The target is a HicA family toxin from a type II toxin-antitoxin system of Methanomicrobiales. The site spans a face of its beta sheet, a helix and nearby loops, and the binder is a 118-residue nanobody.

Target sequence: MKLPRITGEKVISALKKAGFEVVGIRGSHHYLHHPRRGAIVTVPVHSKKTLAPKTLQAILLQAGISPEEFQALL

Starting nanobody: EVQLVESGGGLVQPGRSLTLSCAASGFTDPGGLMGWYRQAPGKQRELVAAIAGDIIVYADSVKGRFTISRDNAKNSIYLQMNSLRPEDTALYYCAALGITEDDQKQYWGQGTQVTVSS

Structure prediction before any mutation:
């Protein structure tokens, strides 16, 4: 499955559309929680930098979001 | 190699307390995201509590009854479970959930059983 090369900011925006809420930030790491799904995920955010494909894959796995669902949220 | 070892589970009566412990070895992300999950029979695994530095998150079902804490010197996290209810019965897992460019794996302990029953 081919995932887009996007920034952490865009990933956070997509996760918010899926019902995740930002619950805290430590340095570049943004922590998001989905109360209904019972999931928590870490998103690294660096200005203007896109996420590595393996990092995005891990974020989606932690969030319980398929690549197809993620594409629909972009 | 990251290893997570849980302890403290058991059989207790409703209204009682238990403390779960999770000792981590090989983990190099101090203050990184760690947490407790639980899975009851026939249900999906769900987050109970998570801690990252000073950031603490609880599932609504345990808020006010459970407290997560961390001792960085011992590389350990704890879950204080008060006012236990039968619906808290589950296999409880410790997890290390950090994401870095070098390590995108989630690490899980073997689980410790908590049974709340008369």
């Amino acid at each position: 499955m081919k995932l887009p090369r996007i920034t952490g900011e865009k990933v956070i925006s997509a996760l918010k559309k899926a019902g995740f809420e930002v619950v805290g930030i430590r340095g570049s790491h943004h922590y998001l929680h989905h109360p209904r799904r019972g999931a928590i995920v870490t998103v690294p955010v660096h200005s203007k930098k896109t996420l590595a494909p393996k990092t995005l894959q891990a974020i989606l796995l932690q969030a319980g979001i398929s690549p197809e669902e993620f594409q629909a949220l972009l | 190699e990251v290893q997570l070892v849980e302890s403290g589970g058991g059989l207790v009566q409703p209204g009682r307390s238990l403390t779960l412990s999770c000792a981590a070895s090989g983990f190099t992300d101090p203050g990184g995201l760690m947490g407790w999950y639980r899975q009851a029979p026939g249900k999906q695994r769900e987050l109970v509590a998570a801690i990252a530095g000073d950031i603490i998150v609880y599932a609504d079902s345990v808020k006010g009854r459970f407290t997560i804490s961390r001792d960085n010197a011992k590389n350990s996290i704890y879950l204080q479970m008060n006012s236990l209810r039968p619906e808290d019965t589950a296999l409880y897992y410790c997890a290390a959930l950090g994401i870095t460019e070098d390590d995108q794996k989630q690490y899980w302990g073997q689980g410790t059983q908590v049974t709340v029953s008369s």

All structures and binding outcomes here are computed, not measured. Numbering runs sequentially along each chain, without an antibody scheme. Each step changes the incumbent, the best nanobody so far, which stays in place unless a variant beats it.

Q: Is Gly31Glu/Gly53Arg/Tyr58Thr/Gly98Tyr predicted to be deleterious to binding?

A: Yes, deleterious. In CDR1, Glu31 gains a backbone hydrogen bond to target Tyr31, but Thr58 and Tyr98 find no steady partner. In CDR2, Arg53 brushes target Arg26, where like charges may repel.

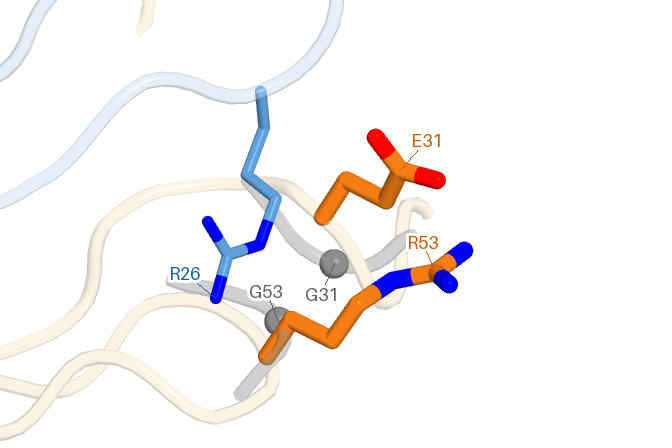
Gly31Glu/Gly53Arg near target Arg26, with old side chains gray, new ones orange and target residues blue. Only one of the repeated predictions is pictured each time, with dashes for its possible hydrogen bonds; the text follows the consensus of the predictions, so the two can differ.

Q: Gain, loss or no change from Leu33Val/Ala52Val/Ile55Val/Leu97Trp?

A: A large predicted loss. Ile55 in CDR2 lies across target Gly24, Ile25, Arg26 and Tyr31, whereas the shorter valine only grazes Val23. Val33 gives up target Ile40, which Trp97 picks up, and framework Leu47 loses its backbone hydrogen bond with target Gly38.

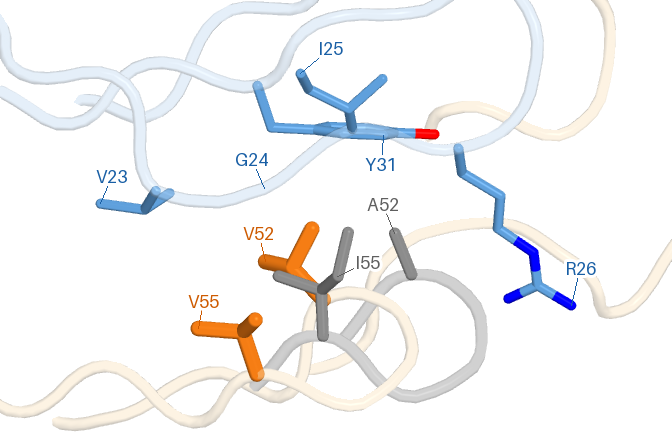
Ile55Val/Ala52Val beside target Val23 to Arg26 and Tyr31.

Q: Does Gly53Tyr/Ile55Lys/Val57Tyr/Gln104Tyr do anything to binding at all?

A: Yes, it is predicted to weaken it greatly. The variant cannot be placed reliably, so its contacts are unknown. Ile55 and Val57 normally rest on the target's sheet, which may accommodate a charge and a large ring poorly.

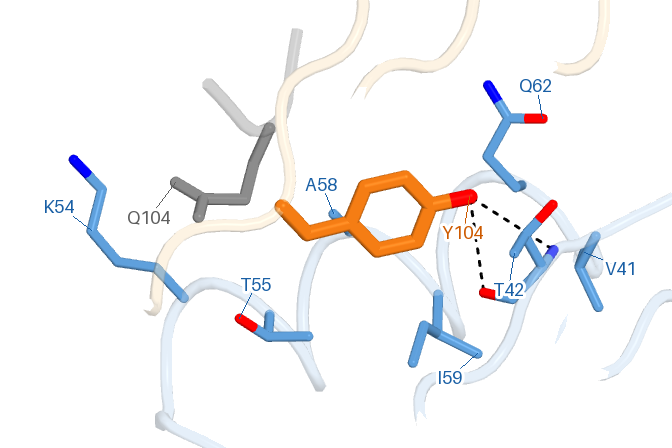
Gln104Tyr with target Lys54, Thr55, Ala58 and their neighbours.

Q: Is Val57Ile/Ile99Val/Thr100Ile/Glu101Ile a better binder, a worse one, or equivalent?

A: A worse binder, as modelled. Ile57 keeps the same partners, and the isoleucines at 100 and 101 in CDR3 find none, probably leaving greasy surface exposed. Position 99 lets go of the target helix, and binder Gln104 leaves target Ala58.

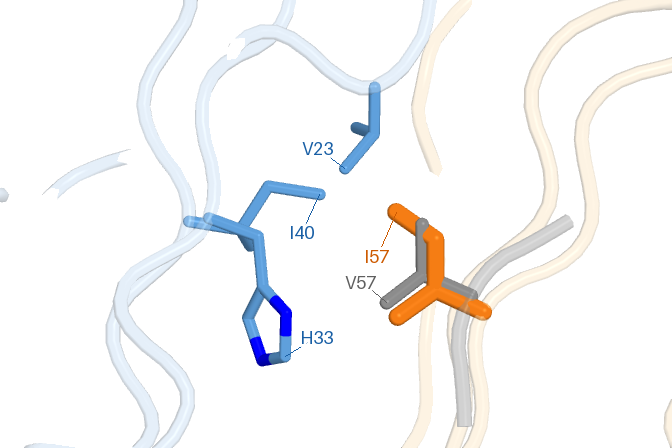
Val57Ile beside target Val23, His33 and Ile40.

Q: Is predicted binding worse or better with Ile99Val/Gln106Met?

A: Better, and this becomes the incumbent. Both positions lose packing: Val99 leaves target Ala58, Ile59 and Gln62, and Met106 only skims Gln62. However, binder Asp102 and Asp103 gain backbone hydrogen bonds to target Thr55, and Asp103 rests against target Lys54. CDR3 seems to resettle, making bonds absent from the previous step, which also includes Ile99Val.

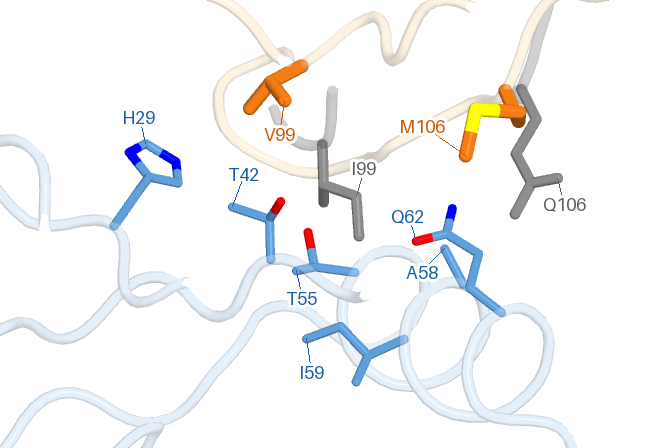
Ile99Val/Gln106Met with target His29, Ala58, Ile59 and Gln62.

Q: In which direction, if any, does Gly31Asp/Gly53Ser/Ile55Thr/Asp103Gly move binding?

A: Steeply downward in the prediction. The small, polar Thr55 hydrogen-bonds to the backbone of target Val23 but covers much less of the sheet than isoleucine. Gly103 drops the bond to target Thr55, the nanobody shifts, and its Leu47 parts from target Gly38 and Ile40.

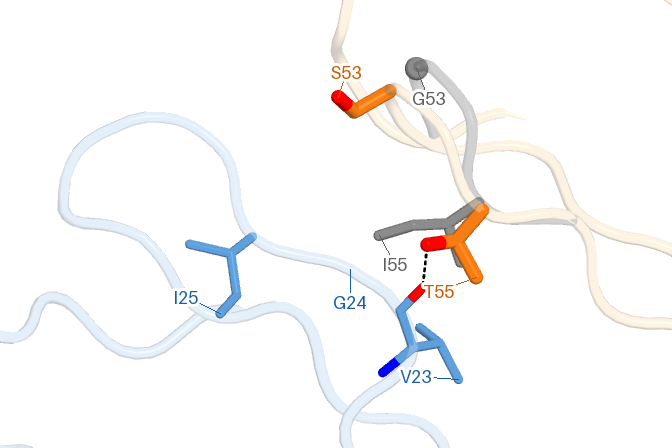
Ile55Thr/Gly53Ser near target Val23, Gly24 and Ile25, with the old binder laid onto the new pose.

Q: Is Ala52Tyr/Ile55Trp/Val57Thr/Asp103Asn deleterious to computed binding?

A: Yes. Tyr52 spreads over target Gly24, Arg26 and Tyr31, while Trp55 moves toward target His33 and Ile40. The rings may prop the nanobody out of position, since the pose shifts and its Gly31 and Leu47 lose backbone hydrogen bonds. Asn103 also lacks the bond to target Thr55.

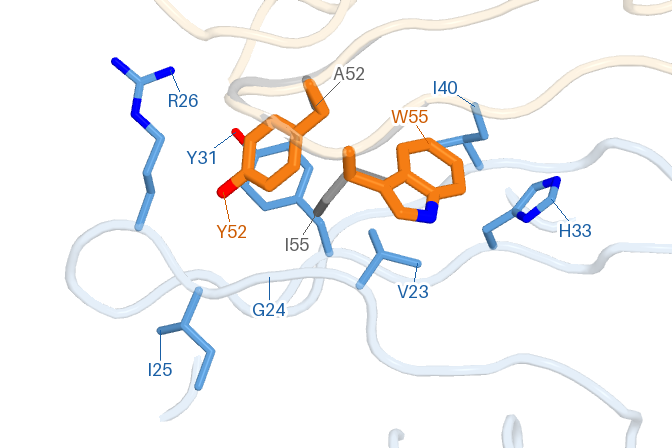
Ile55Trp/Ala52Tyr near target Val23, Arg26, Tyr31 and His33, with the old binder laid onto the new pose.

Q: Does Ala50Val/Gly53Asn/Asp102Pro/Asp103Gly bring a gain, a loss or no change?

A: A predicted loss. Pro102 leans on target Lys54 and Thr55, but the backbone bonds from positions 102 and 103 to Thr55 disappear. Proline lacks an amide hydrogen and glycine is flexible, so either could unsettle this turn. Binder positions 47 and 50 also loosen from target Ile40.

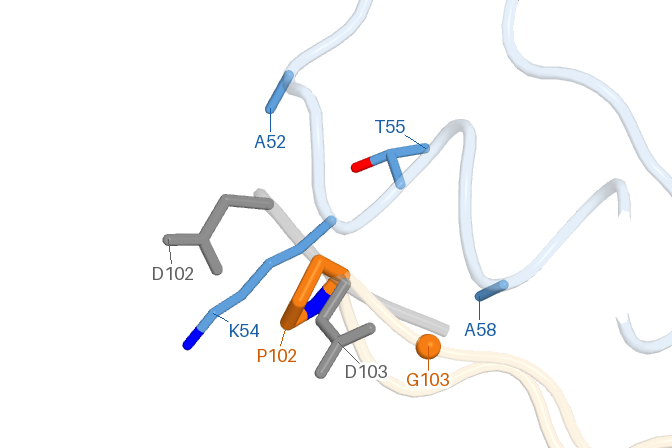
Asp102Pro/Asp103Gly beside target Lys54, Thr55 and Ala58.

Q: Does Leu97Asn/Asp103Ser/Gln104Asn/Met106Arg affect binding at all?

A: Yes, it strengthens predicted binding, and all four changes carry forward. Where methionine hardly meets target Gln62, Arg106 lies against it and hydrogen-bonds both to it and to the backbone of target Ile40. Arginine's reach and hydrogen-bond donors plausibly suit this gap between helix and sheet. Asn104 adds a backbone bond to target Gln62, although positions 102 and 103 lose theirs to Thr55.

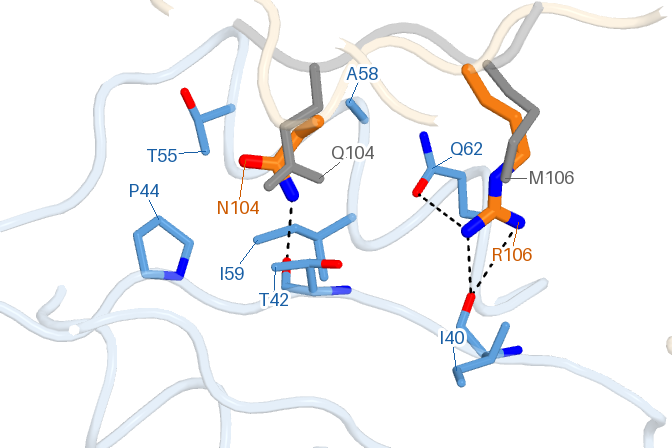
Gln104Asn/Met106Arg with target Ile40, Thr42, Thr55 and Gln62.

Q: Evaluate Ile55Trp/Arg106Thr: better binder, worse binder, or equivalent?

A: A far worse binder, by prediction. Thr106 keeps a hydrogen bond to target Gln62 but no longer reaches the Ile40 backbone. Trp55 touches plenty of the sheet, yet binder Leu47 loses its bond with target Gly38, suggesting that the bulk costs fit elsewhere.

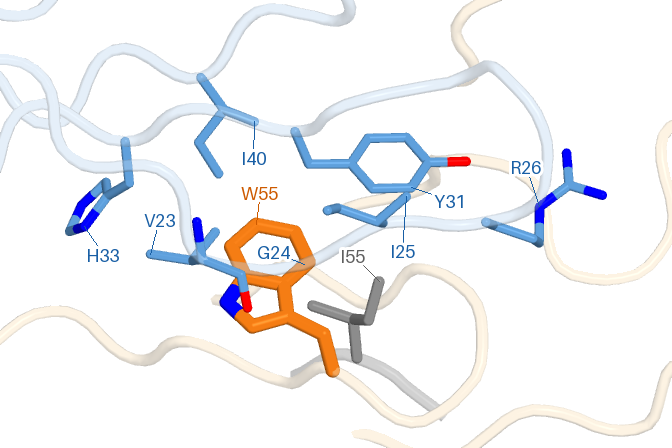
Ile55Trp against target Val23, Gly24, Tyr31 and Ile40.

Q: Is binding expected to be worse or better with Asn97Leu/Asn104Gln?

A: Worse. Position 97 stays at the margin. Gln104 still bonds to the backbone of target Thr42 but loses the backbone bond to Gln62. Binder Asp102 and Ser103 bond to target Thr55, apparently without making up the difference.

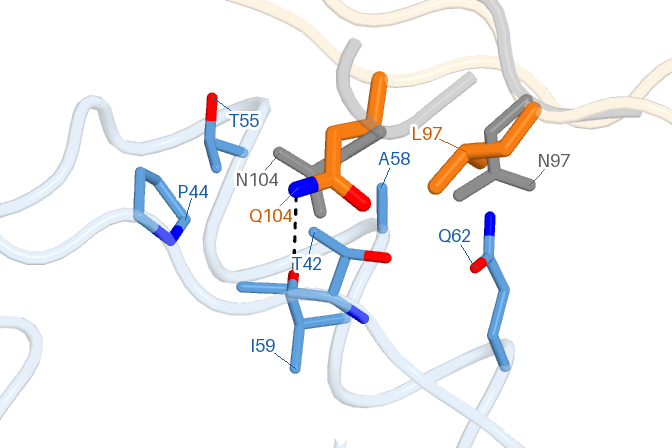
Asn104Gln/Asn97Leu near target Thr42, Thr55 and Gln62.

Q: For Asp29Gln/Asn97Leu/Gly98Glu/Asn104Gln, which way does binding move, if at all?

A: Upward: predicted binding improves, making this the incumbent. It differs from the previous variant only by Asp29Gln/Gly98Glu, so that pair makes the difference. Neither residue touches the target steadily, and CDR3 makes the same trade of target Gln62 for Thr55, so the contacts do not explain the gain.

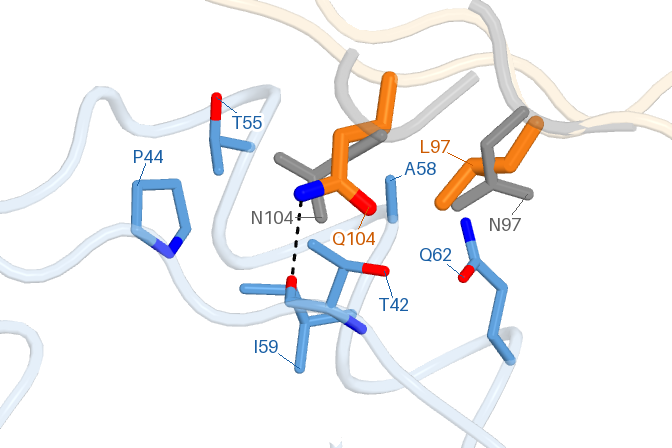
Asn104Gln/Asn97Leu in this variant, with target Thr42, Thr55 and Gln62.

Q: Is Gly53Asp/Ile55Trp/Val57Met/Asp102Val deleterious to binding?

A: Yes, severely so in the prediction. Asp53 gains a salt bridge with target Arg26, but Trp55 loses target Ile25 and Arg26, and the bonds from positions 102 and 103 to target Thr55 vanish. Once more, tryptophan at 55 coincides with loss of binder Leu47's backbone bond.

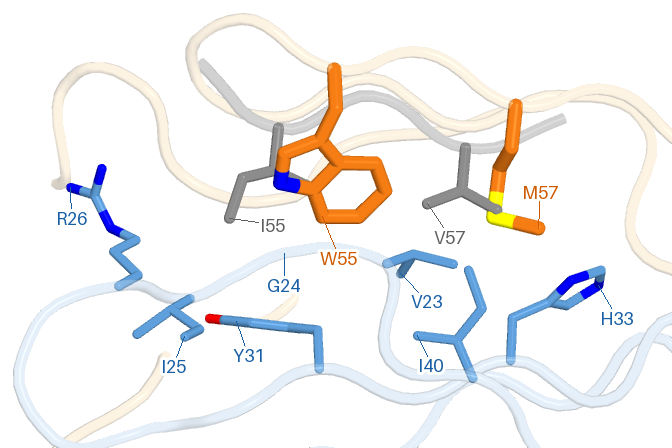
Ile55Trp/Val57Met over target Val23, Tyr31, His33 and Ile40.

Q: Gain, loss or no change from Gly31Tyr/Asp102Val?

A: A large computed loss. Tyr31 in the binder lies against target Arg26 but lacks glycine's backbone hydrogen bond to it. Val102 keeps its backbone bond to target Thr55, though it removes a negative charge facing a rather basic protein. Either change could be responsible.

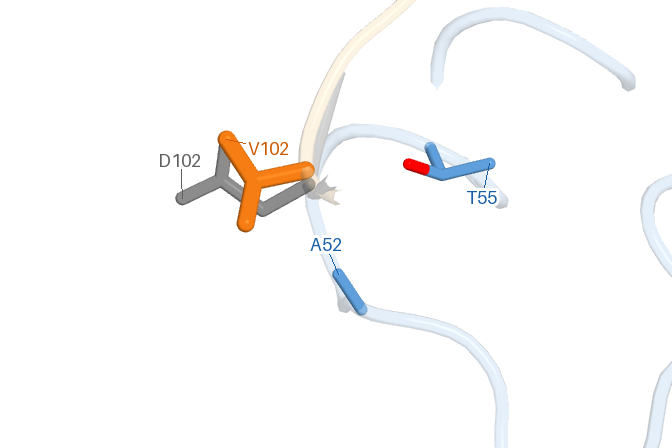
Asp102Val beside target Ala52 and Thr55.

Q: Does Pro30Met/Gly32Glu/Ala52Phe/Gln104Thr do anything to binding?

A: Yes, modelled binding weakens sharply. Glu32 hydrogen-bonds to target Tyr31 and Phe52 reaches target Val23, but the nanobody shifts, perhaps from crowding. Its Gly31 loses the bond to target Arg26, and its Ile55 slips off Gly24 and Ile25. The shorter Thr104 bonds to target Thr42 but leaves Thr55.

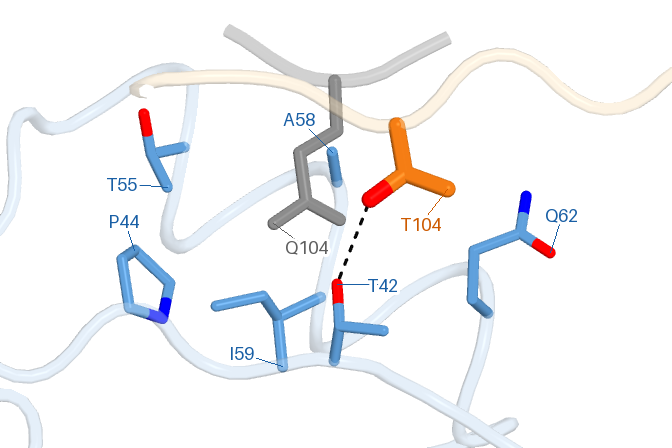
Gln104Thr with target Thr42, Pro44 and Thr55.

Q: Does Pro30Ser/Gly31Tyr/Gly32Glu/Val99Leu make a better, worse or equivalent binder?

A: A much worse one, as computed. Leu99 meets target His29 just as valine does, but all three CDR1 positions lose touch with target Arg26. The proline and glycines probably shape a turn that presents the backbone to it.

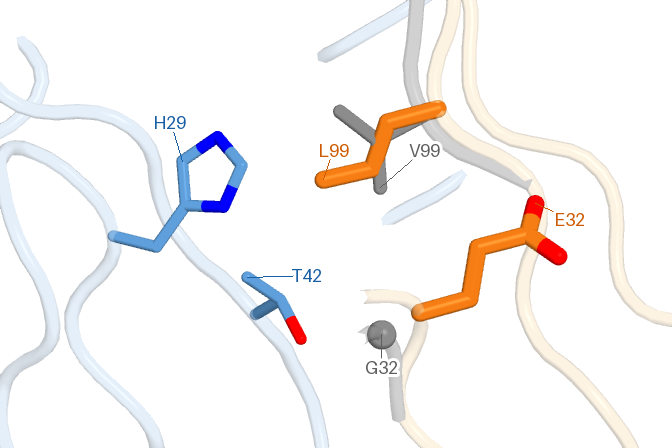
Gly32Glu/Val99Leu with target His29 and Thr42.

Q: Is predicted binding worse or better with Tyr58Ile/Leu97Tyr?

A: Worse. Ile58 loses tyrosine's faint contact with target His33, while Tyr97 gains packing against target Gln62. These contacts offer no clear reason for the decline.

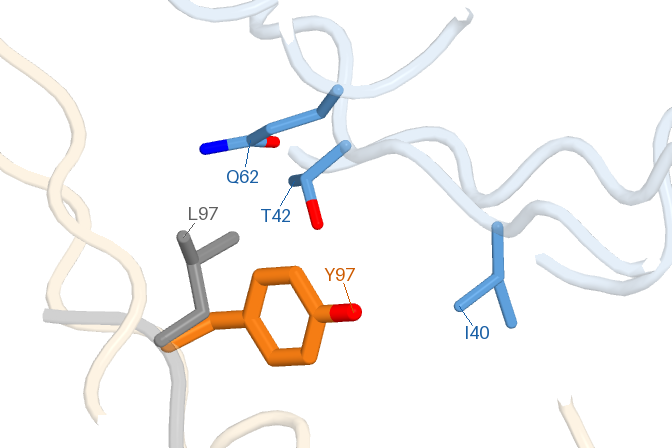
Leu97Tyr near target Ile40, Thr42 and Gln62.

Q: What is the direction of any change in binding with Ala52Asp/Gln104Tyr?

A: Downward: modelled binding deteriorates. Asp52 makes a salt bridge with target Arg26 and a hydrogen bond to Tyr31, and Tyr104 lies along the target helix. Yet the backbone-mediated bonds with target Arg26, Gly38 and Thr42 all go, which may outweigh those gains.

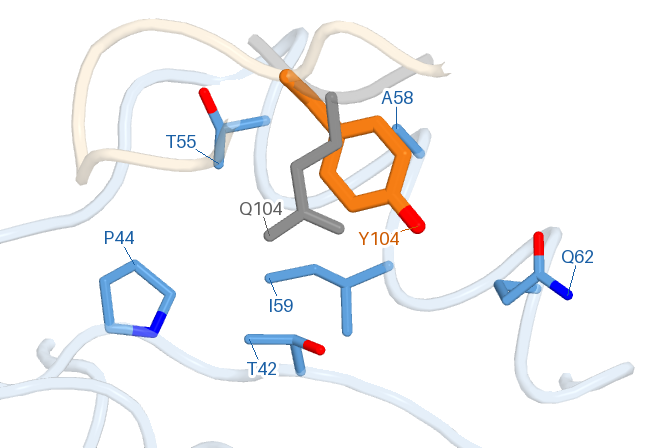
Gln104Tyr beside target Thr42, Thr55, Ala58 and Ile59.

Q: Is Leu33Phe/Val57Ile/Asp102Leu/Ser103Ile expected to be deleterious to binding?

A: Yes, strongly. Phe33 and Ile57 keep their partners on the sheet, but their added bulk may explain why binder Leu47 loses its bond with target Gly38. In the now greasier CDR3, Leu102 retains its backbone bond to target Thr55, while Ile103 and Gln104 lose their hold on that residue.

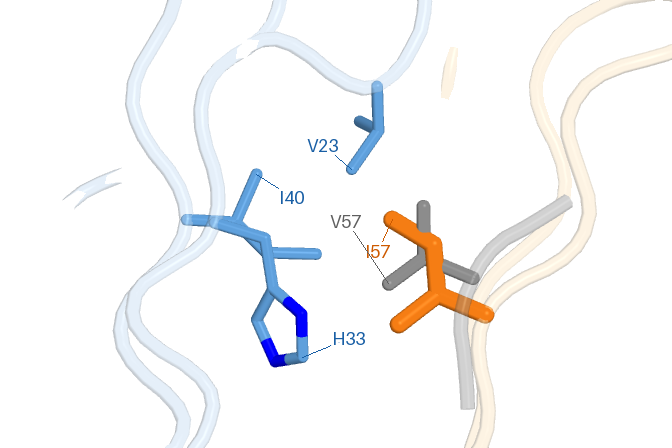
Val57Ile with target Val23, His33 and Ile40.

The best design overall is the incumbent from the Asp29Gln/Asn97Leu/Gly98Glu/Asn104Gln step. Its net difference from the start is Asp29Gln/Gly98Glu/Ile99Val/Asp103Ser/Gln106Arg, and it is predicted to bind far better, with a confidently modelled interface.

Final sequence: EVQLVESGGGLVQPGRSLTLSCAASGFTQPGGLMGWYRQAPGKQRELVAAIAGDIIVYADSVKGRFTISRDNAKNSIYLQMNSLRPEDTALYYCAALEVTEDSQKRYWGQGTQVTVSS

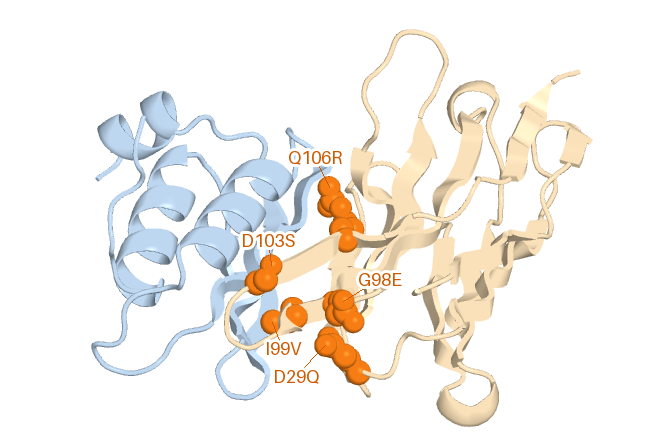
The whole final complex, with the target pale blue, the binder pale orange and side chains that differ from the start as orange spheres.

Against this target's sheet, the predictions favor hydrophobic side chains of modest size: Leu33 on target Tyr31 and Ile40, Ala52 on target Tyr31, Ile55 across target Gly24 to Arg26 and Tyr31, and Val57 on target Val23 and His33. Backbone hydrogen bonds flank this patch, from binder Gly31 to target Arg26 and from binder Leu47 to target Gly38.

In CDR3, they favor Val99 against target His29, followed by a polar stretch. Asp102 and Ser103 offer their backbones to target Thr55, an amide side chain at 104 reaches the backbone of target Thr42, and a long arginine at 106 lies against target Gln62. Gln29 and Glu98 help as a pair without steady contact.

The predictions disfavor variants that replace the glycines at 31 and 32, put aromatic rings at 33, 52, 55 or 57, shorten Ile55, or make the tip of CDR3 hydrophobic. These changes come in groups, so individual blame is uncertain, but extra packing or a new salt bridge repeatedly fails to rescue a variant that loses the backbone bonds along the sheet.